The target is a DUF7882 domain-containing protein from Agromyces.

Target sequence: MGTLHVGRITRIDLPDIVLAHVHAVVIAKLRIHEPVLVGWISPEGHRDEVLVHPTMPVVVNYDADDRIGLVRDWLERLMRSANGVGGLQLTPEAIEELAAIGGTRVDAGAPAPAS

Starting minibinder: SPEQFRQFIEGVLLYVAAGADFDSDEDIDEILDAWVPYYDVSPEEKEQVREILQTLRDVRDGRKSDDDLREVVKFLRRHGVSSAIIVLIINLLN

Every structure and outcome here is a computer prediction, with no experimental measurement behind it.

On the matter of L14N/L88I, predicted binding improves over the starting design. In the binder's fifth helix, I88 keeps the old leucine's contact with target L75 but lets go of V106. Position 14, in the first helix, only grazes target R72 with either side chain. Elsewhere, binder D67 gains a hydrogen bond to target H33. These small shifts do not clearly explain the gain. Both mutations are kept, and this mutant becomes the template, the best design so far, on which the next is built.

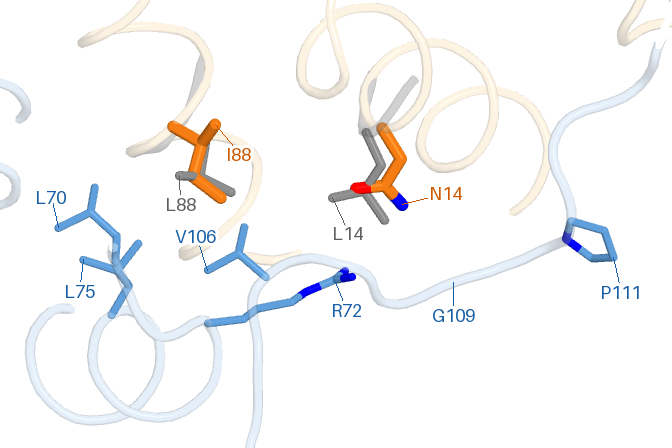
L88I and L14N near target L70, R72, L75, V106 and P111, with old side chains in gray, new ones in orange and target residues in blue. Only one of the repeated predictions is pictured each time, with dashes for its possible hydrogen bonds; some don't hold up in repeat predictions, and the text doesn't count them.

What happens to predicted binding with S82N/N91M is that it goes down sharply. Binder N91, in the fifth helix, hydrogen-bonds to the backbone of target A24. Methionine still lies against A24 but has no amide to make that bond. In the preceding loop, N82 keeps the serine's hydrogen bond to target E76, yet binder residues 83 and 84 lose their backbone bonds to it. Weakened anchoring at either end of the helix could be responsible.

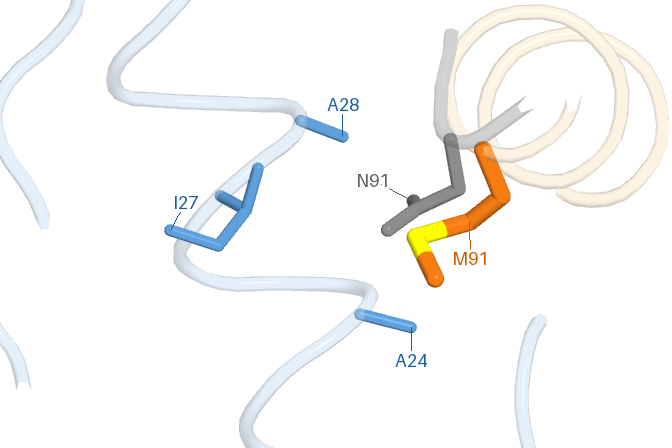
N91M beside target A24, I27 and A28.

The R70A/S83D mutant's affinity for the target is estimated to be higher than the template's. A70, in the binder's fourth helix, still touches target I32, so the long arginine is not needed for that contact. D83 keeps the backbone bond to target E76 and the contact with M79, although it brings like charges together. Aspartate often stabilizes the start of a helix, which may offset the repulsion. Binder Y15 and Y38 also pick up target A110 and A114, respectively. Both mutations are carried forward.

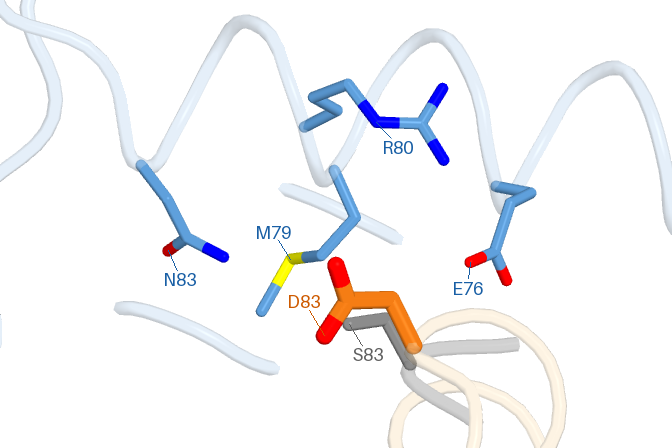
S83D with target E76, M79, R80 and N83.

The Y15F/D66V mutant looks, in the model, like a far worse binder than the template. D66, in the binder's fourth helix, forms a salt bridge with target R31. Uncharged valine gives this up and rests against H33 instead. In the first helix, F15 no longer holds the tyrosine's contacts with target A110 and P111. The missing charge pair is a plausible cause, though the two changes are not separated.

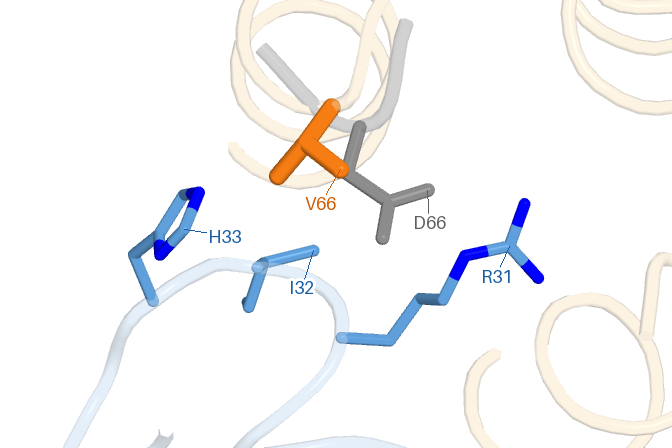
D66V near target R31, I32 and H33.

After D67R/L69W, the predicted affinity is much lower. Both positions lie in the binder's fourth helix. Arginine loses the hydrogen bond that D67 makes to target H33, and tryptophan has no lasting contact where L69 lay against target R31. Binder D66 also loses its packing against R31. A reversed charge and a bulky ring seem to fit poorly against this partly basic patch.

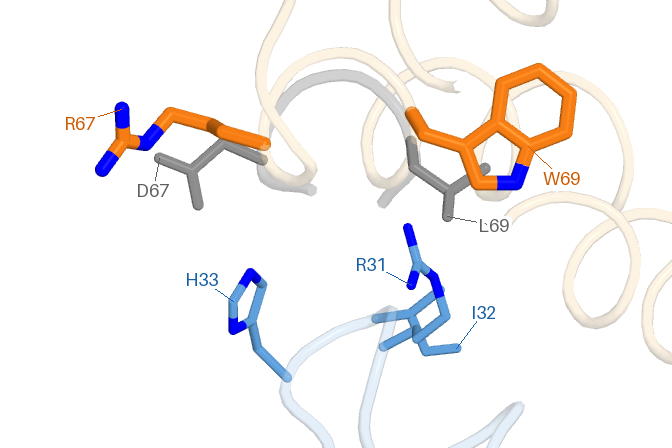
L69W and D67R facing target R31, I32 and H33.

Mutant Y15Q/R77K, modelled against the target: essentially no change in affinity. R77, in the binder's fourth helix, has a salt bridge to target E34 and a hydrogen bond to target N83, but also sits near the positive K29. Lysine drops all of these and just brushes N83. Q15 leaves target A110 and P111 and only skims S115. Neither original side chain appears essential, unless opposing effects cancel. The template stays as it is.

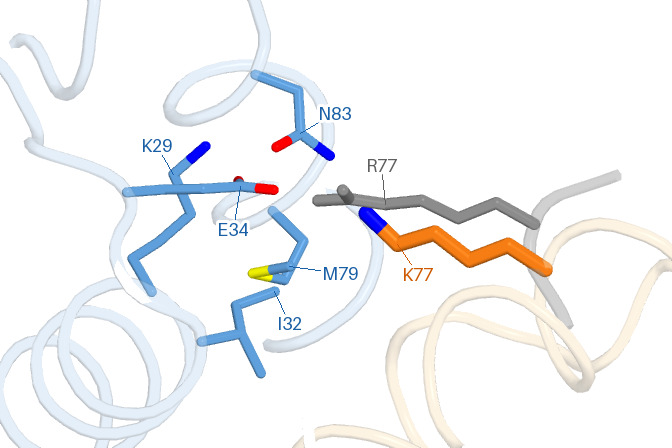
R77K among target K29, I32, E34, M79 and N83.

With I88W/N94G, predicted binding suffers badly. Tryptophan meets the same target residues that I88 touches in the current template, R72, L75 and V106. The binder's terminal residue only grazes target R31, whether asparagine or glycine. No lost contact accounts for the drop. The large ring may be hard to accommodate between the helix and this largely hydrophobic surface, though the glycine could contribute.

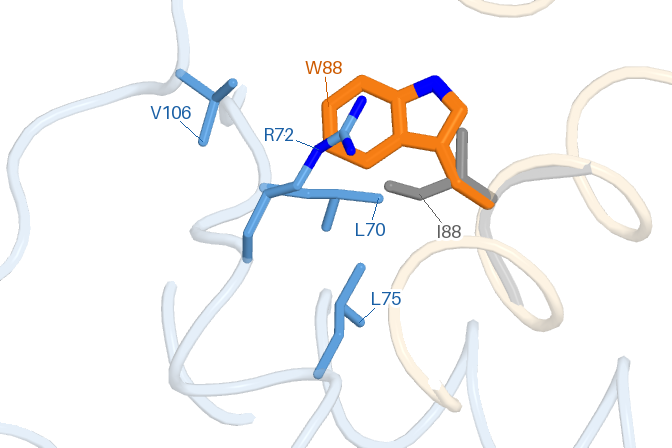
I88W against target L70, R72, L75 and V106.

What happens with N14Y/D67E is that computed binding falls steeply. In the template, binder N14 hydrogen-bonds to target R72. Tyrosine keeps that bond and adds contact with R72 and A110, while binder Y15 loses A110 and I88 loses R72, so the ring may be displacing its neighbors. E67 retains the aspartate's charge but loses the hydrogen bond to target H33, suggesting that this bond depends on side-chain length.

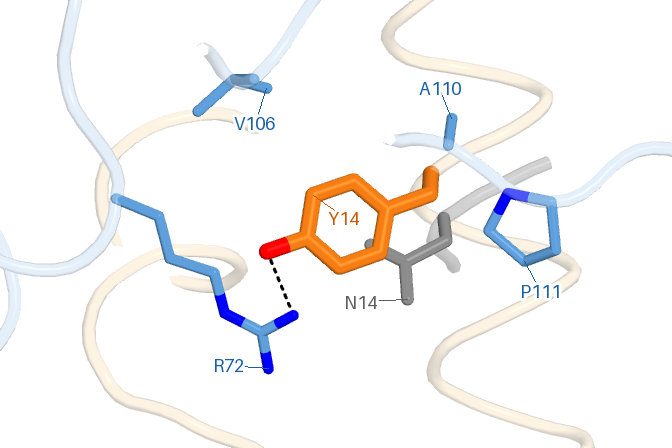
N14Y near target R72, V106, A110 and P111.

The affinity of S82K/A84Y is estimated to exceed the template's. Near the start of the binder's fifth helix, Y84 preserves the alanine's backbone bond to target E76 and its contacts with R72 and E76, and also reaches L75. A broad ring can cover both the leucine and the aliphatic stems of the charged residues. K82 hardly touches E76, like the serine before it, although its charge is complementary. Binder N14 loses its bond to R72, and I88 its contact there. Both mutations join the template.

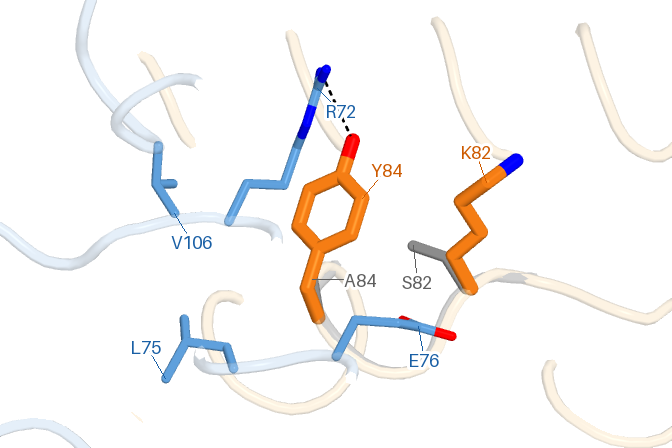
A84Y and S82K beside target R72, L75, E76 and V106.

The Y15F/D66E mutant is predicted to be a worse binder than the template. Glutamate keeps the salt bridge to target R31, but its longer side chain leans on H33 instead of R31. F15 only brushes target A110 and P111, where tyrosine rested firmly on P111. The loss is smaller than with Y15F/D66V, which is consistent with a negative charge helping at binder position 66, although the templates differ.

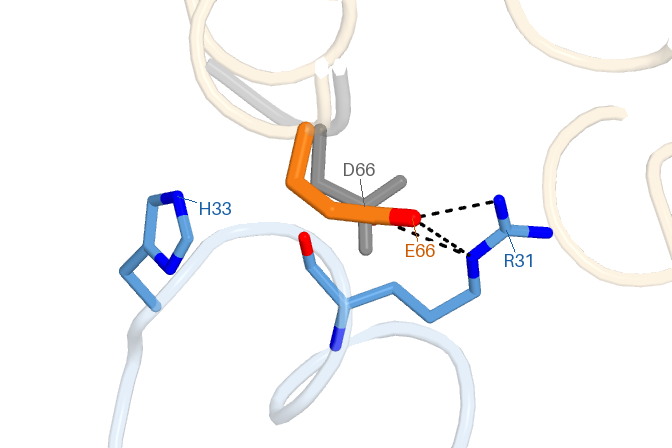
D66E with target R31 and H33.

After D83G/Y84R, the predicted affinity is far lower, and the model cannot place the binder with confidence. In the template, both binder residues make backbone bonds to target E76, with D83 touching M79 and Y84 covering R72 and L75. Glycine could loosen the start of the helix, and arginine could be repelled by target R72, but without a reliable structure these remain guesses.

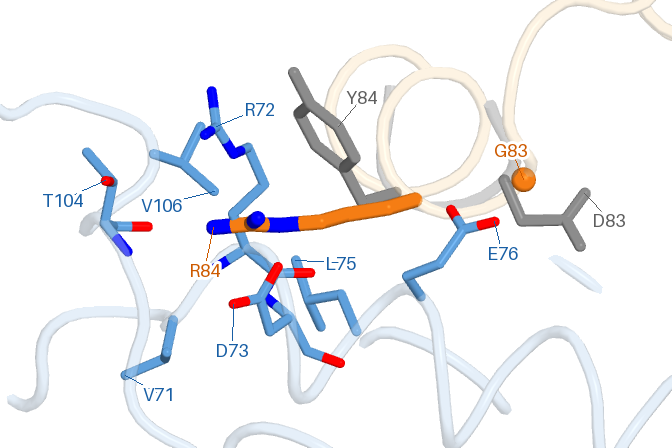
Y84R and D83G, laid onto the template's pose, near target R72, D73, L75, E76 and V106.

Mutant V59A/I90A, modelled against the target: a loss in affinity. I90, in the binder's fifth helix, lies against target A28 and R31. Alanine keeps A28 and gains a backbone bond to R31, but no longer packs against the arginine, and binder I88 loses target L75. V59, in the third helix, had only a glancing contact with R31, which now disappears. The smaller side chains probably leave this edge underfilled.

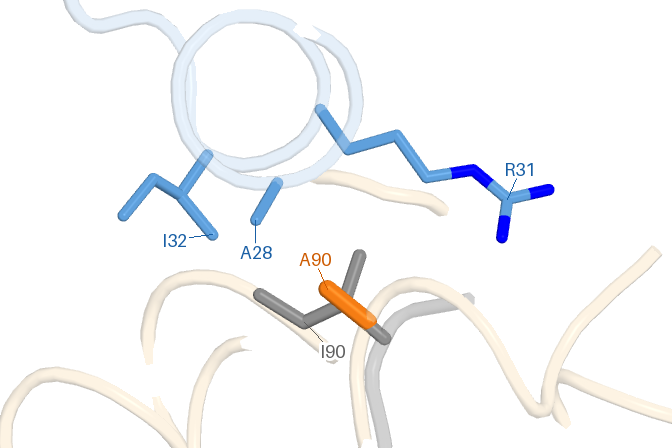
I90A beside target A28, R31 and I32.

As for A18L/N91L, predicted binding suffers heavily. L18, in the binder's first helix, makes new contacts with target D107 and A110. L91 still touches target A24 and I27 but cannot hydrogen-bond to the A24 backbone, and binder V87 loses target V25. Both leucine and methionine at position 91 remove this bond and accompany a large drop, pointing to a need for the polar amide, though neither is tested alone.

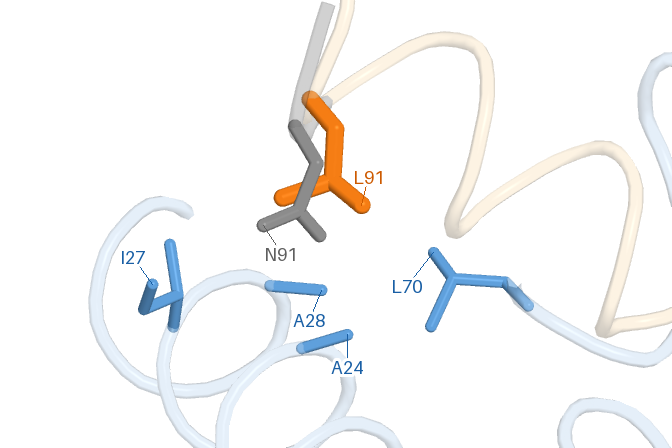
N91L near target A24, I27, A28 and L70.

With V87S/N91W, predicted binding goes down a long way, and no trustworthy bound arrangement emerges. In the template, V87 sits in the middle of the binder's fifth helix and fills a hydrophobic hollow lined by target A24, V25, A28, L75 and M79. Serine is smaller and polar, while tryptophan replaces the bonding amide of N91 with a bulky ring. Either could plausibly unseat the helix.

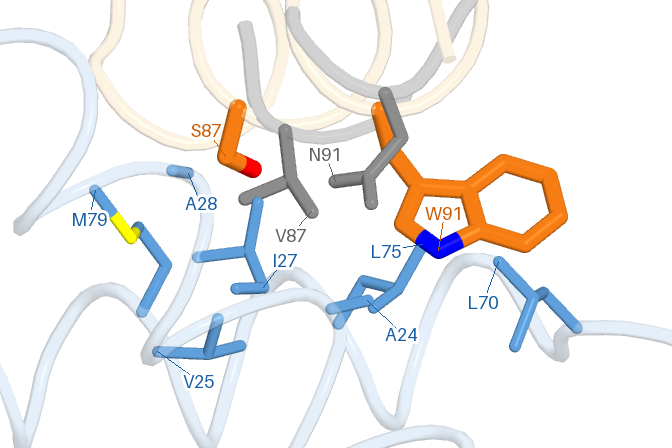
V87S and N91W with target A24, V25, I27, A28, L75 and M79.

The Y15I/L69E mutant's affinity is estimated to be far below the template's. E69 gains a salt bridge to target R31 but gives up the leucine's contact with I32, while I15 shifts from target P111 to A112. Since glutamine was tolerated at binder position 15, suspicion falls more on position 69, where an extra charge pair may be a poor exchange for nonpolar contact.

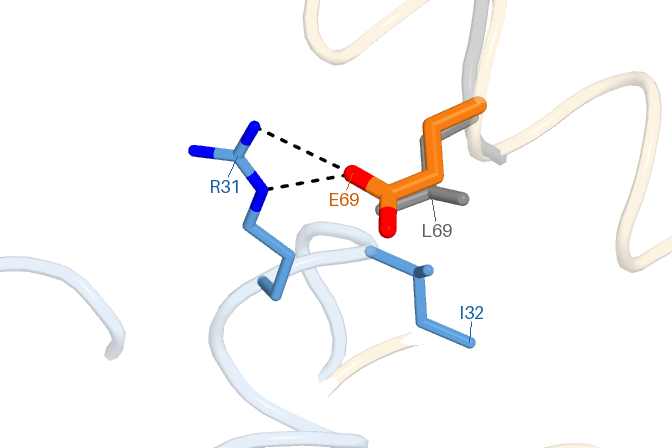
L69E facing target R31 and I32.

The Y39L/I88V mutant looks, by prediction, like neither a better nor a worse binder than the template. Binder position 39 lies in a loop and makes no persistent target contact in either form. V88 keeps target V106 but no longer reaches L70 or L75. Position 88 thus seems to tolerate a smaller aliphatic side chain, in contrast to the tryptophan tried earlier. Neither mutation is kept.

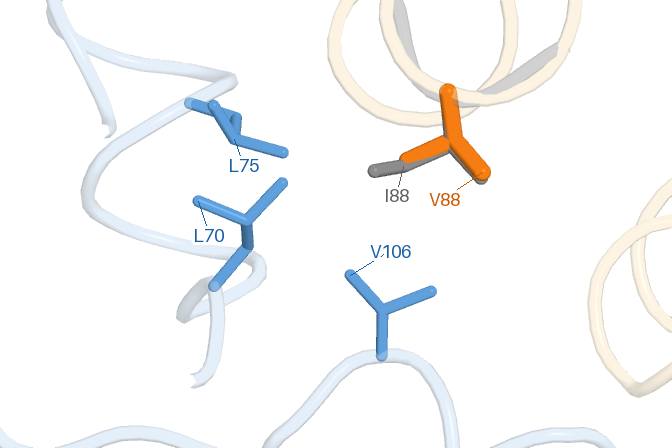
I88V near target L70, L75 and V106.

After L69M/V87T, the computed affinity is much lower. Threonine has nearly the shape of valine, yet T87 loses target A28 and L75 while keeping A24, V25 and M79. Burying a hydroxyl in this nonpolar hollow is likely to be costly, as it would be for serine. M69 leaves target R31 and scarcely reaches I32, so the binder's fourth helix may share the blame.

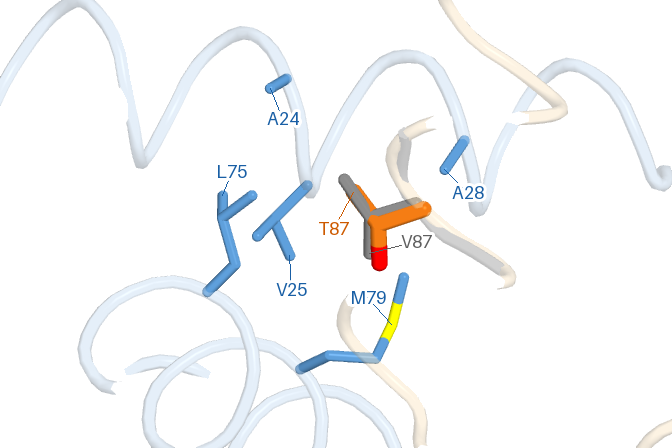
V87T among target A24, V25, A28, L75 and M79.

Mutant D67E/Y84A, modelled against the target: a decline in affinity. E67 again loses the hydrogen bond to target H33. A84 touches the same target residues as tyrosine, R72, L75 and E76, and keeps the backbone bond, but offers less surface. Binder N14 and I88 regain target R72, while V87 loses V25 and I88 loses V106. The result fits a benefit from the ring, from the aspartate, or from both.

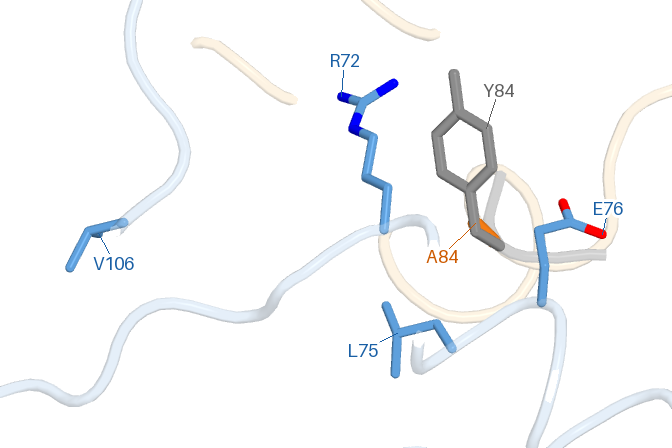
Y84A beside target R72, L75, E76 and V106.

On the matter of W35F/I90F, predicted binding suffers severely. W35, in the binder's second helix, rests on target P111, A112 and P113, and the smaller phenylalanine holds none of them. F90 adds target I32 to its contacts with A28 and R31, but binder V87 loses A28 and I88 loses L75. The ring may be levering the fifth helix away, on top of the lost proline contacts.

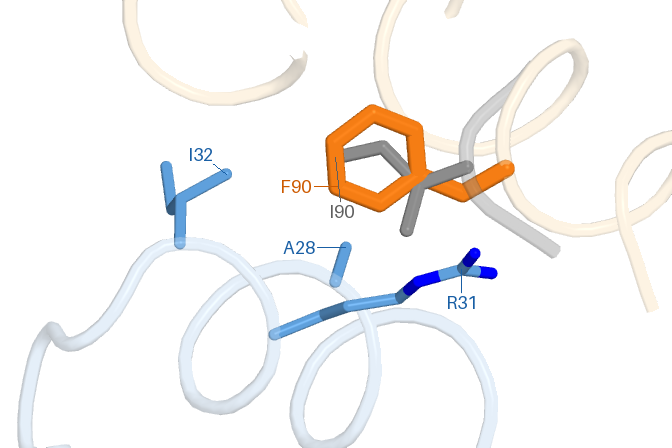
I90F against target A28, R31 and I32.

The best design overall is the template reached with S82K/A84Y, which carries L14N/R70A/S82K/S83D/A84Y/L88I. It is predicted to bind far better than the starting design, with a confidently modelled interface.

Final sequence: SPEQFRQFIEGVLNYVAAGADFDSDEDIDEILDAWVPYYDVSPEEKEQVREILQTLRDVRDGRKSDDDLAEVVKFLRRHGVKDYIIVIIINLLN

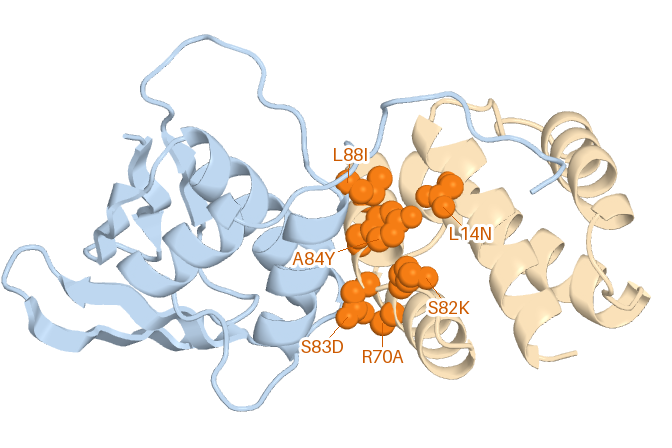
The whole final complex, with the target in pale blue, the binder in pale orange and side chains that differ from the start as orange spheres.

Because the mutations come in pairs, preferences at single positions are inferences. The predictions favor a binder whose fifth helix carries the interface, with a small, nonpolar V87 in the hollow formed by target A24, V25, A28, L75 and M79. Around it they favor isoleucine or valine at binder position 88, isoleucine at 90, and asparagine at 91 to bond with the target's A24 backbone. The start of that helix does best with D83 and Y84, their backbones bonded to target E76 and the ring covering R72 and L75.

On the binder's fourth helix, the predictions favor D66 paired with target R31, D67 bonded to H33, and L69 against R31 and I32, while alanine suffices at position 70. Binder W35 is worth keeping against target P111 to P113, whereas positions 15, 39 and 77 tolerate at least some change. The things to avoid are a hydroxyl at binder position 87, large rings at 69, 88 or 90, a hydrophobic replacement for N91, and loss of the short acidic side chains at 66 and 67.